# Designing a minibinder against the HicA toxin

The target is the HicA toxin of a Chitinophaga toxin-antitoxin system: MNFIALSDVPLDAFRSFLQEQGYRFGCIPCGHEKWCKEGKLRPIVLRMSADPVPAYIIMNALRAMGVAVSELLHFLETWRRGIKKEPEIPALS

The starting binder is: SEEEEVKEGAENVIEMVKEALEKARKKKSKKVGKKDERELRRLIRKLRRLLKSKDLEKAFKQINNTLKEIFNAIQKDPELYKLFAEIKQ

Predicted starting complex, target first:
Amino acid sequence: MNFIALSDVPLDAFRSFLQEQGYRFGCIPCGHEKWCKEGKLRPIVLRMSADPVPAYIIMNALRAMGVAVSELLHFLETWRRGIKKEPEIPALS
Amino acid sequence: SEEEEVKEGAENVIEMVKEALEKARKKKSKKVGKKDERELRRLIRKLRRLLKSKDLEKAFKQINNTLKEIFNAIQKDPELYKLFAEIKQ
């Protein structure tokens, strides 16, 4: 637990977390990416050039998802061990 | 706007840290040291000062760095970290 810092969340790990939470990649307006989920009014917006993910983006996203920090931390442990899939983002290529 | 998102995220962290500290105090546990609590409150005051900057955009880097310092300080105390991490949004 002491090995996972919220200030060091890789962008790909957070993308994968959003996908695990039922969000789907929507679009890429001007260097940003929007992740949307049915039943949620607000998309979660990530900055494609910000890696690791800035703390304020993480905290705003968790609030929008209604998800405690502990759930993200648990996911990060499994993600670092290679158990979780890499995110699928068609527009990155 | 990015300024509004930065302010919103920072205020959320402040609220969550204060809630975690209050919960730790109610347990009458000595696991959270006075030195560690003083450091977190100092960082919260610094963050609030940055959020009141007339030019918030110029303060973004310092705000993000202060948030990182807060996360690092919380993670040094496993009981406080657990209380912080389990706060429902």
């Amino acid at each position: 637990m002491n090995f996972i810092a919220l200030s060091d969340v890789p962008l790909d790990a957070f993308r994968s977390f959003l996908q695990e939470q039922g969000y789907r990649f929507g679009c890429i307006p001007c260097g940003h990416e929007k992740w949307c989920k049915e039943g949620k009014l607000r998309p979660i917006v990530l900055r494609m050039s910000a890696d690791p993910v800035p703390a304020y983006i993480i905290m705003n996203a968790l609030r929008a998802m209604g998800v405690a920090v502990s759930e993200l931390l648990h996911f990060l442990e499994t993600w670092r061990r290679g158990i979780k899939k890499e995110p699928e983002i068609p527009a990155l290529s | 706007s990015e300024e509004e998102e930065v302010k919103e995220g920072a205020e959320n962290v402040i609220e969550m840290v204060k809630e975690a500290l209050e919960k730790a105090r109610k347990k009458k546990s000595k696991k959270v040291g006075k030195k560690d609590e003083r450091e977190l409150r100092r960082l919260i005051r610094k963050l609030r000062r940055l959020l009141k900057s007339k030019d918030l955009e110029k303060a973004f880097k310092q705000i993000n760095n202060t948030l990182k310092e807060i996360f690092n300080a919380i993670q040094k105390d496993p009981e406080l970290y657990k209380l912080f991490a389990e706060i429902k949004q």

All structures and binding outcomes described here are computed predictions, and none has been measured.

1. What do the binder mutations Glu2Lys and Lys68Arg do, given that Glu2 forms a salt bridge with target Arg47 and a hydrogen bond with target Tyr56, while Lys68 rests on target Ser7? The pair is predicted to be harmless but no better, so the starting design stays. Arg68 keeps its contact, whereas Lys2 loses both bonds and brings a positive charge near Arg47. The contacts do not explain why this is tolerated.

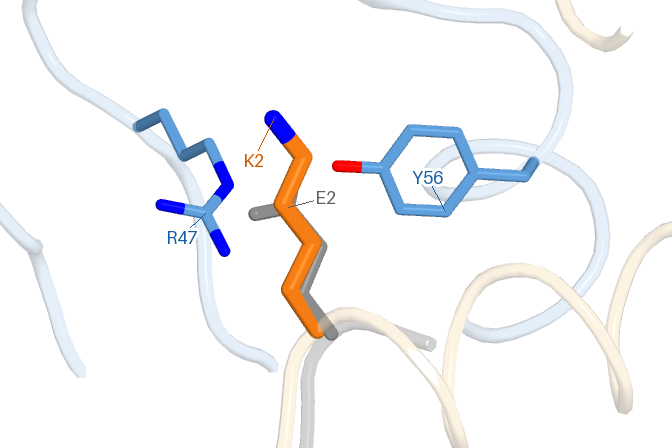
Glu2Lys is shown near target Arg47 and Tyr56, with the old side chain gray, the new one orange and target residues blue. Only one of the repeated predictions is pictured each time, with dashes for its possible hydrogen bonds; only those that persist from model to model count as bonds in the text.

2. Binder Gln75, in helix 3, grazes target Ile4, Ala5 and Leu6, while Ala85, in helix 4, nestles against target Val69 and Ser70 with backbone hydrogen bonds. How do Gln75Leu and Ala85Leu fare? They are predicted to weaken binding and are dropped. Leu75 only brushes Ala5, and Leu85 reaches target Leu73 but loses the hydrogen bonds. Its bulk probably holds the backbones apart.

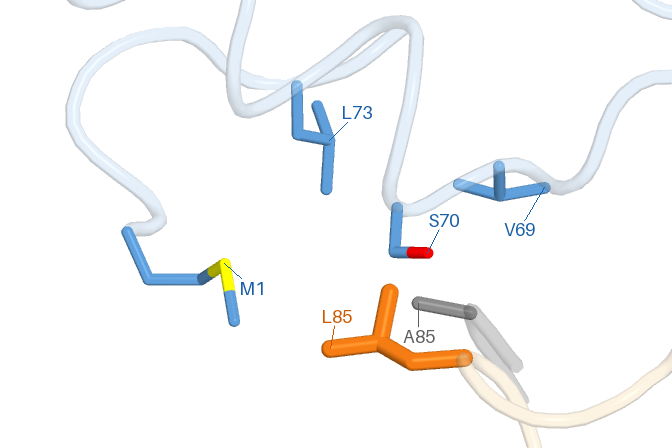
Ala85Leu is shown with target Val69, Ser70 and Leu73.

3. What if Ala85Leu, beside target Val69 and Ser70, comes with Phe71His, which replaces a helix 3 ring lying against target Leu6, Ala55 and Met59? The design scores far below the best design so far. It cannot be placed reliably on the target, so its contacts are unknown. A polar ring in a nonpolar patch may compound crowding at binder position 85.

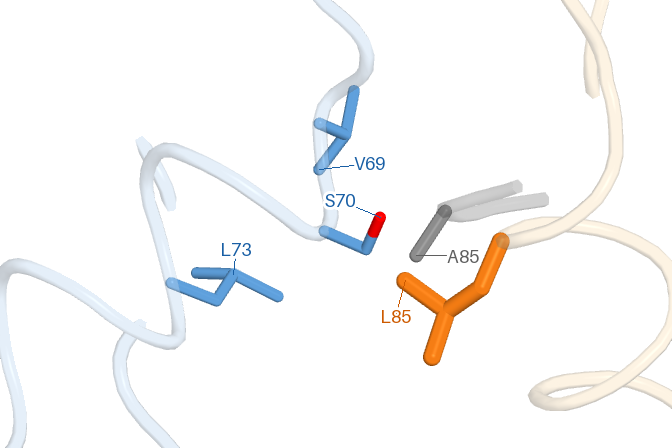
Ala85Leu appears beside target Val69, Ser70 and Leu73.

4. In helix 3, binder Asn64 hydrogen-bonds to the backbone of target Ala55, and Gln75 skims target Ile4 through Leu6. What follows from Asn64Met and Gln75Val? They are predicted to impair binding. Met64 meets target Tyr56 and Val75 meets target Ala5, but Ala55 loses both its hydrogen bond and its contact with binder Leu67. The new packing apparently does not repay those losses.

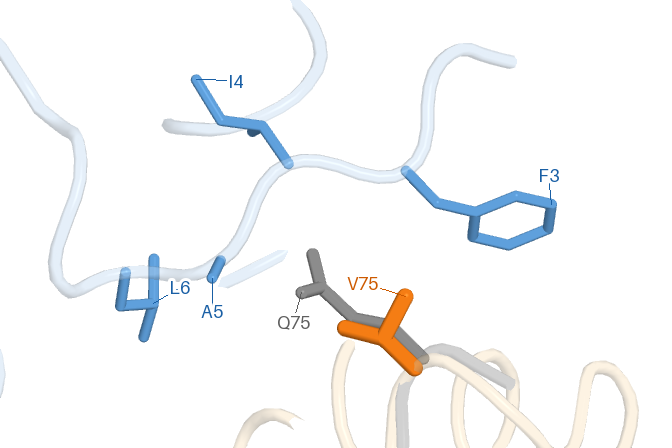
Gln75Val is shown with target Phe3 through Leu6.

5. Binder Glu15, in helix 1, forms a salt bridge with target Arg63, and Ala85 bonds to the target backbone at Val69 and Ser70. How do Glu15Val and Ala85Met compare? The pair is predicted to be harmful. Val15 makes no lasting contact, and Met85 trades the backbone bonds for contact with target Leu73. Either loss could be responsible.

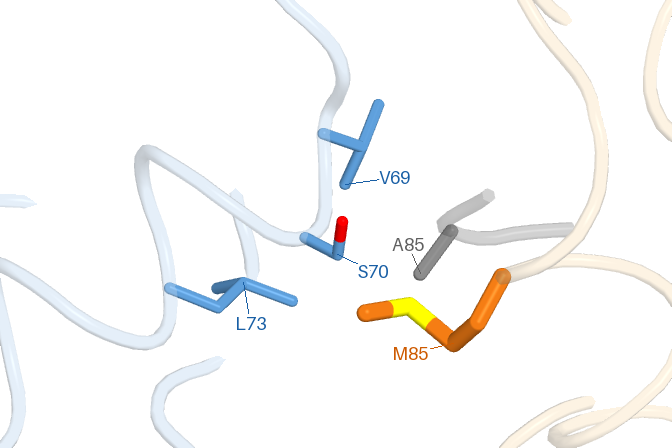
Ala85Met is shown with target Val69, Ser70 and Leu73.

6. What comes of Met16Phe and Phe84Ile, where binder Met16 leans on target Met59 and Phe84 lightly touches target Leu6 and Val69? This design scores below the best design so far. Phe16 contacts both Met59 and Val69, while Ile84 stays marginal. Despite new hydrogen bonds elsewhere, binder Ala85 loses its backbone-to-backbone bonds and its packing against Val69, suggesting that nearby changes can unseat it.

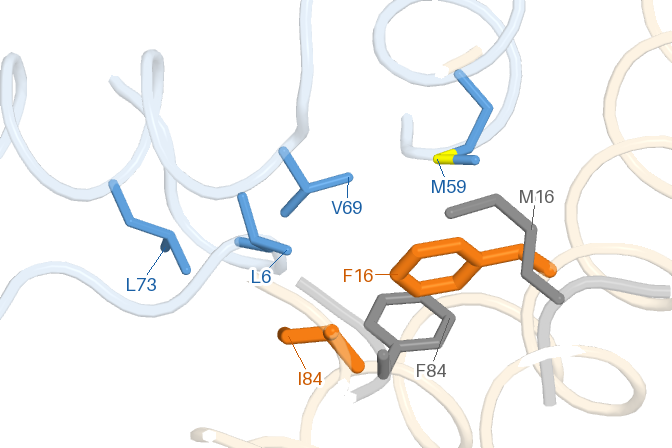
Met16Phe and Phe84Ile are shown with target Leu6, Met59, Val69 and Leu73.

7. Binder Glu8 lies just within reach of target Arg42, Asn60 and Arg63, and Phe71 covers target Leu6, Ala55 and Met59. What is the effect of Glu8Arg and Phe71Tyr? They are predicted to weaken binding. Tyr71 keeps the ring's contacts, adds target Ser7 and hydrogen-bonds to the Ala55 backbone. Arg8 touches Asn60 but sits close to Arg42, where repulsion may outweigh these gains.

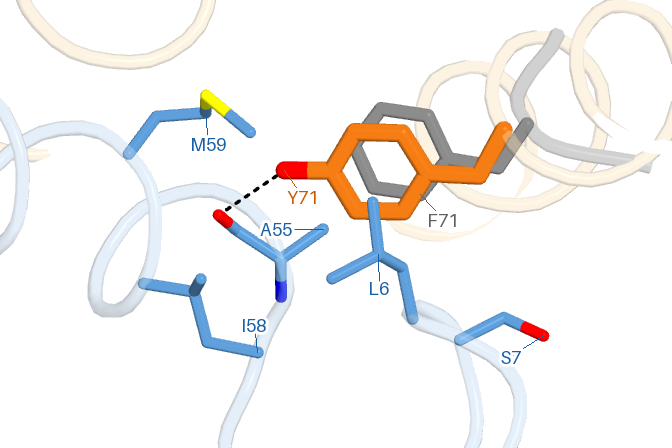
Phe71Tyr is shown with target Leu6, Ser7, Ala55 and Met59.

8. Binder Asn12 lies against target Arg63 and hydrogen-bonds to it, while Glu8 only grazes it. Where do Glu8Ser and Asn12Lys leave the design? It scores below the best design so far. Ser8 gains a hydrogen bond to Arg63, but Lys12 hardly touches that residue. Removing an acid and adding a base probably suits this arginine-bearing surface poorly.

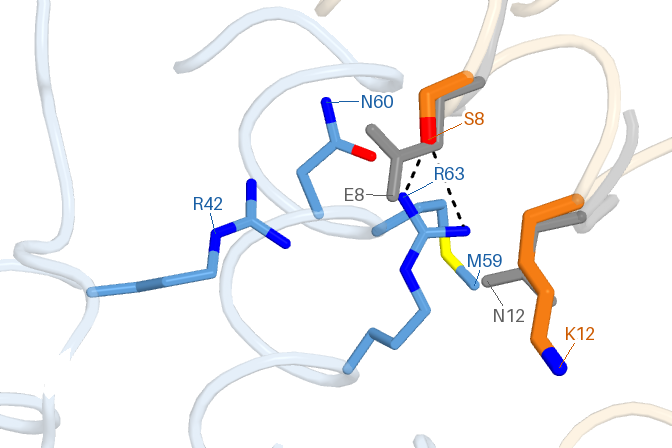
Glu8Ser and Asn12Lys are shown with target Arg42, Asn60 and Arg63.

9. What happens with Met16Leu and Ala85Leu, which replace binder residues resting on target Met59 and on target Val69 and Ser70, respectively? The mutations are predicted to impair binding. Leu16 scarcely reaches Met59, Leu85 lacks the backbone bonds, and binder Gln89 leaves target Gly66. Shorter reach at position 16 and extra bulk at 85 may both contribute.

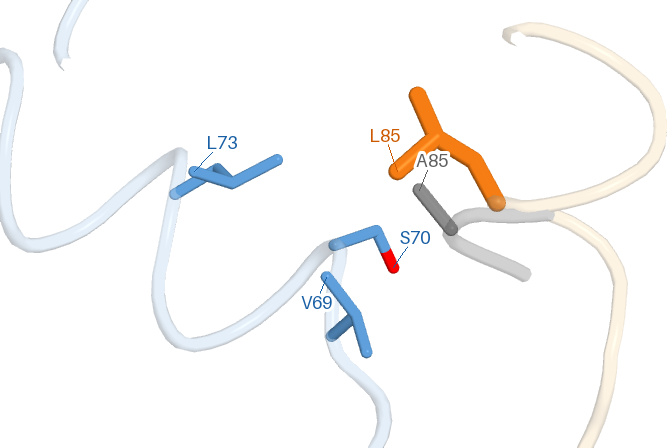
Ala85Leu is drawn against target Val69, Ser70 and Leu73.

10. Binder Val6 sits against target Tyr56, and Gln75 is loosely placed by target Ile4 through Leu6. How do Val6Thr and Gln75Met turn out? They are predicted to weaken binding greatly. Met75 engages target Phe3 and Ala5, but the more polar Thr6 nearly loses Tyr56. Binder Ala85 and Gln89 also lose target Val69 and Gly66, respectively, so the cost may be spread across the interface.

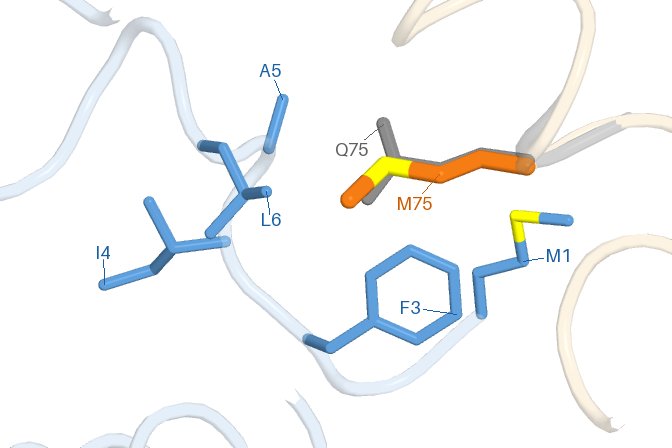
Gln75Met is shown with target Phe3 through Leu6.

11. The backbone of binder Gly9 hydrogen-bonds to target Asn60, while Gln75 brushes the target around Ala5. What do Gly9Ile and Gln75Trp bring? They are predicted to be harmful. Ile9 contacts target Tyr56, Met59 and Asn60, and Trp75 rests on Ala5 and bonds to the backbone of target Phe3. However, binder positions 5 and 9 lose their backbone bonds to Asn60, perhaps because isoleucine prevents the close approach that glycine allows.

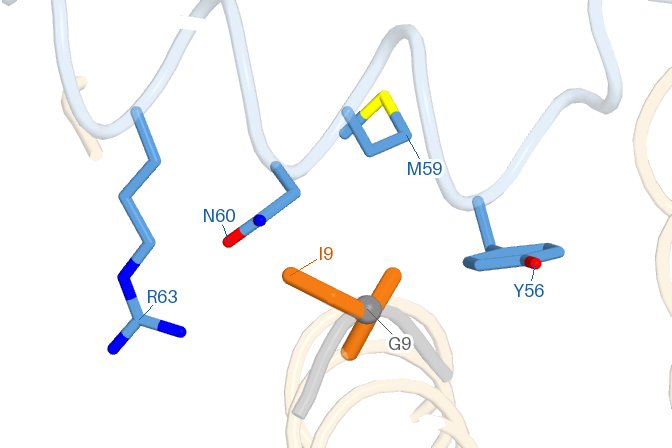
Gly9Ile is shown with target Tyr56, Met59 and Asn60.

12. What about Gln75Lys and Tyr81Phe, given that binder Gln75 skims target Ile4 through Leu6 and Tyr81 lies on target Leu73? The design scores about level with the best design so far and is not kept. Lys75 remains peripheral, while Phe81 holds Leu73 and adds target Phe3. The tyrosine hydroxyl seems dispensable.

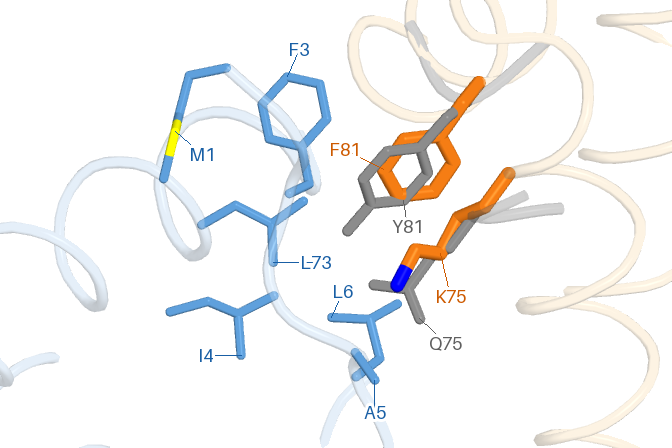
Tyr81Phe and Gln75Lys are shown with target Phe3, Ala5 and Leu73.

13. Binder Glu3 has no stable target partner, and Gln75 only grazes target Ile4, Ala5 and Leu6. What is the effect of Glu3Val and Gln75Glu? They are predicted to strengthen binding, and both are carried forward. Glu75 settles against Ala5 and hydrogen-bonds to the Leu6 backbone, as suits a carboxylate, a good acceptor. Binder Glu2 and Asn64 gain packing against target Tyr56, though binder Leu67 leaves target Ala55. Glu75 is the likelier cause because Val3 also lacks a partner, but an indirect effect remains possible.

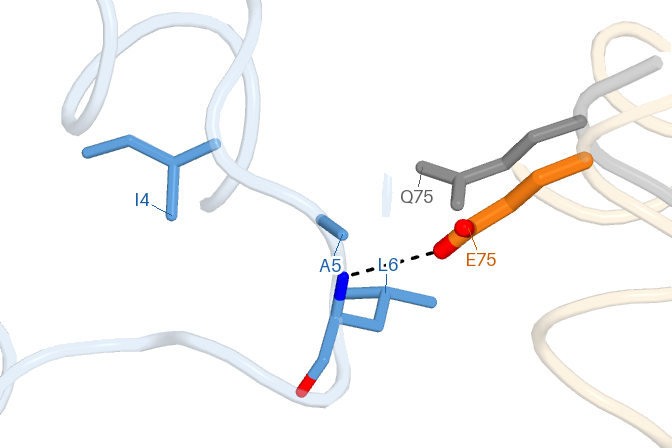
Gln75Glu is shown with target Ile4, Ala5 and Leu6.

14. In this new design, binder Glu15 still pairs with target Arg63, and Ala85 with target Val69 and Ser70. How do Glu15Asp and Ala85Met fare? They score far below the best design so far. Asp15 loses the salt bridge, Met85 reaches target Leu73 without the backbone bonds, and the newly gained packing against target Tyr56 disappears. Aspartate has the same charge as glutamate but appears too short here.

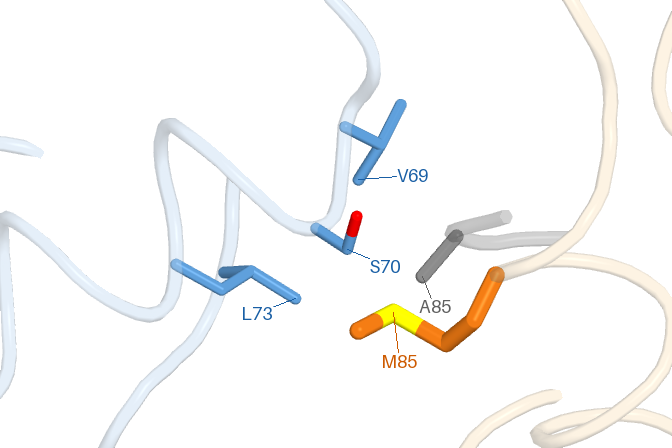
Ala85Met appears beside target Val69, Ser70 and Leu73.

15. Binder Asn64 now rests on target Tyr56, and Phe71 spans target Leu6, Ala55 and Met59. What do Asn64Asp and Phe71Leu do? They are predicted to be harmless, with no clear gain, and are not adopted. Asp64 only brushes Tyr56, and Leu71 retains just Leu6. This suggests that an aromatic ring is not essential at position 71.

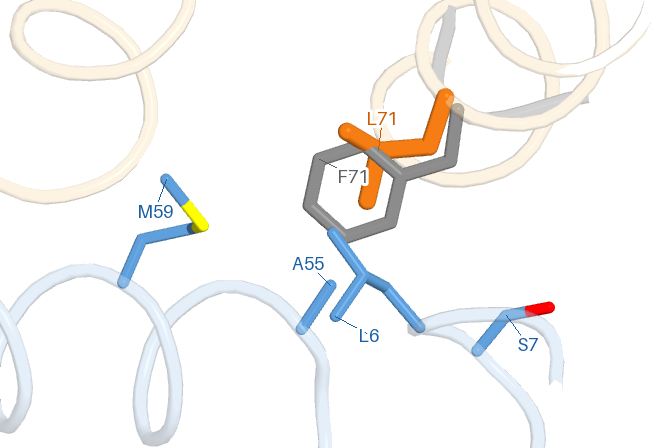
Phe71Leu is shown with target Leu6, Ala55 and Met59.

16. What follows from Lys68Trp and Phe71Ile, where binder Lys68 now lightly touches target Ser7 and Phe71 covers target Leu6, Ala55 and Met59? The pair is predicted to impair binding. Trp68 spreads over target Leu6, Ser7, Pro54 and Ala55, but Ile71 makes little contact. The binder shifts, and its Gln89 loses target Gly66 and Val67. Accommodating the large ring may pull distant contacts apart.

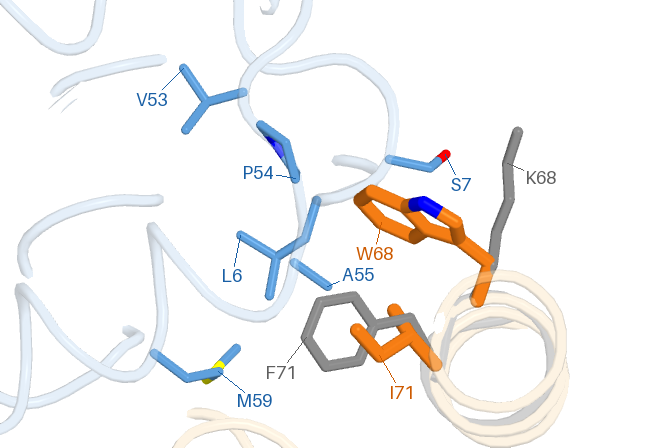
Lys68Trp and Phe71Ile are shown with target Leu6, Ser7, Pro54 and Ala55.

17. Binder Glu5 leans on target Tyr56 and makes a backbone hydrogen bond to target Asn60, while Phe71 meets target Leu6, Ala55 and Met59. How do Glu5Asp and Phe71Leu compare? They are predicted to improve binding, and both are kept. Asp5 preserves its contacts, Leu71 holds only Leu6, and binder Phe84 settles onto target Val69. The contacts do not clearly explain the gain, and since Phe71Leu belongs to a neutral pair in round 15, its partner mutation probably matters.

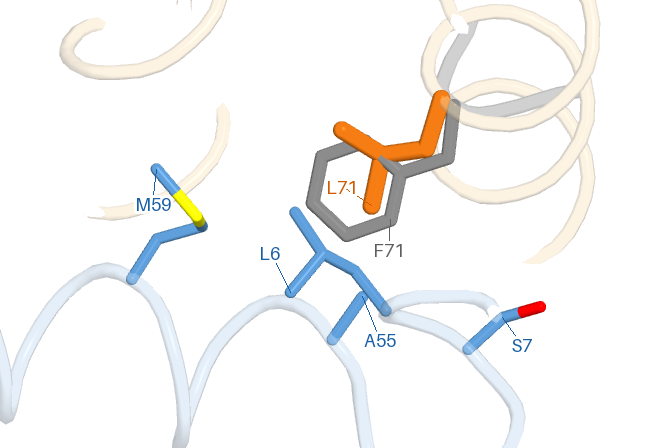
Phe71Leu appears beside target Leu6, Ala55 and Met59.

18. Binder Val6 contacts target Tyr56, and Val17 has no consistent target contact. What comes of Val6Met and Val17Thr? Predicted binding is about unchanged, so neither is kept. Met6 still meets Tyr56, Thr17 stays uninvolved, and binder Phe84 moves from target Val69 to Met59. Position 6 seems to tolerate a longer nonpolar side chain.

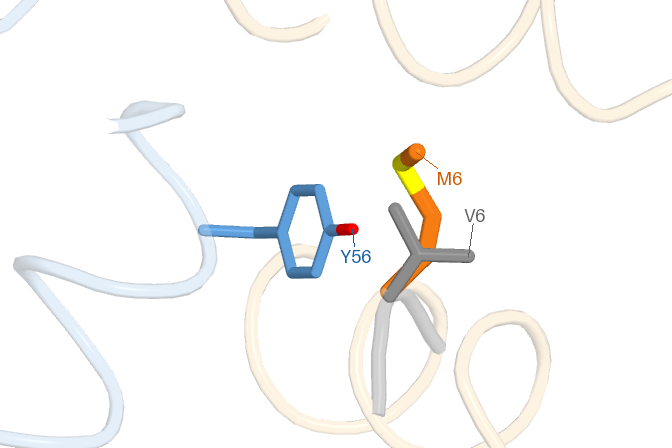
Val6Met is shown with target Tyr56.

The best design overall comes from round 17, carries Glu3Val, Glu5Asp, Phe71Leu and Gln75Glu, and is predicted to bind more strongly than the starting binder: SEVEDVKEGAENVIEMVKEALEKARKKKSKKVGKKDERELRRLIRKLRRLLKSKDLEKAFKQINNTLKEILNAIEKDPELYKLFAEIKQ

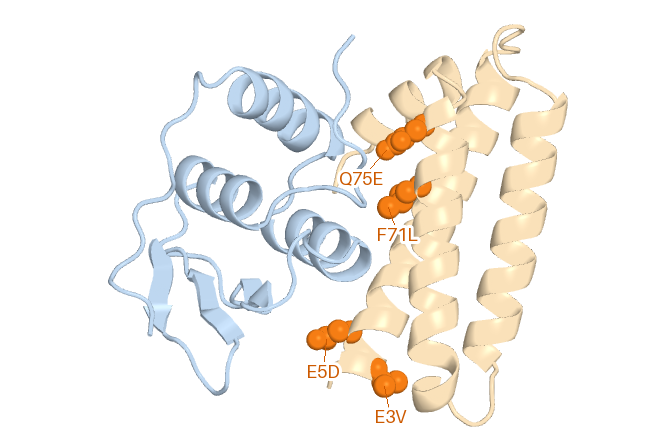
The final complex is shown with the target pale blue, the binder pale orange and the side chains that differ from the start as orange spheres.

Because the mutations come in pairs, preferences at single positions are inferences. Along binder helix 1, the predictions favor nonpolar side chains at position 6, against target Tyr56, and at 13 and 16, against target Met59. They favor glutamates at 8 and 15, facing target Arg42 and Arg63, with binder Asn12 also bonding to Arg63. Binder Asp5 and the tiny Gly9 preserve backbone bonds to target Asn60.

On helices 3 and 4, the predictions favor glutamate at 75 for the backbone of target Leu6, leucine or phenylalanine at 71 against that same residue, and an aromatic ring at 81 against target Leu73. A small alanine at 85 lets the binder backbone meet target Val69 and Ser70, while binder Gln89 covers target Leu62, Arg63, Gly66 and Val67. The predictions argue against bulk at binder positions 9 and 85, positive charge at 8 and 12, a shorter side chain at 15, and extra nonpolar contact gained at the expense of backbone hydrogen bonds.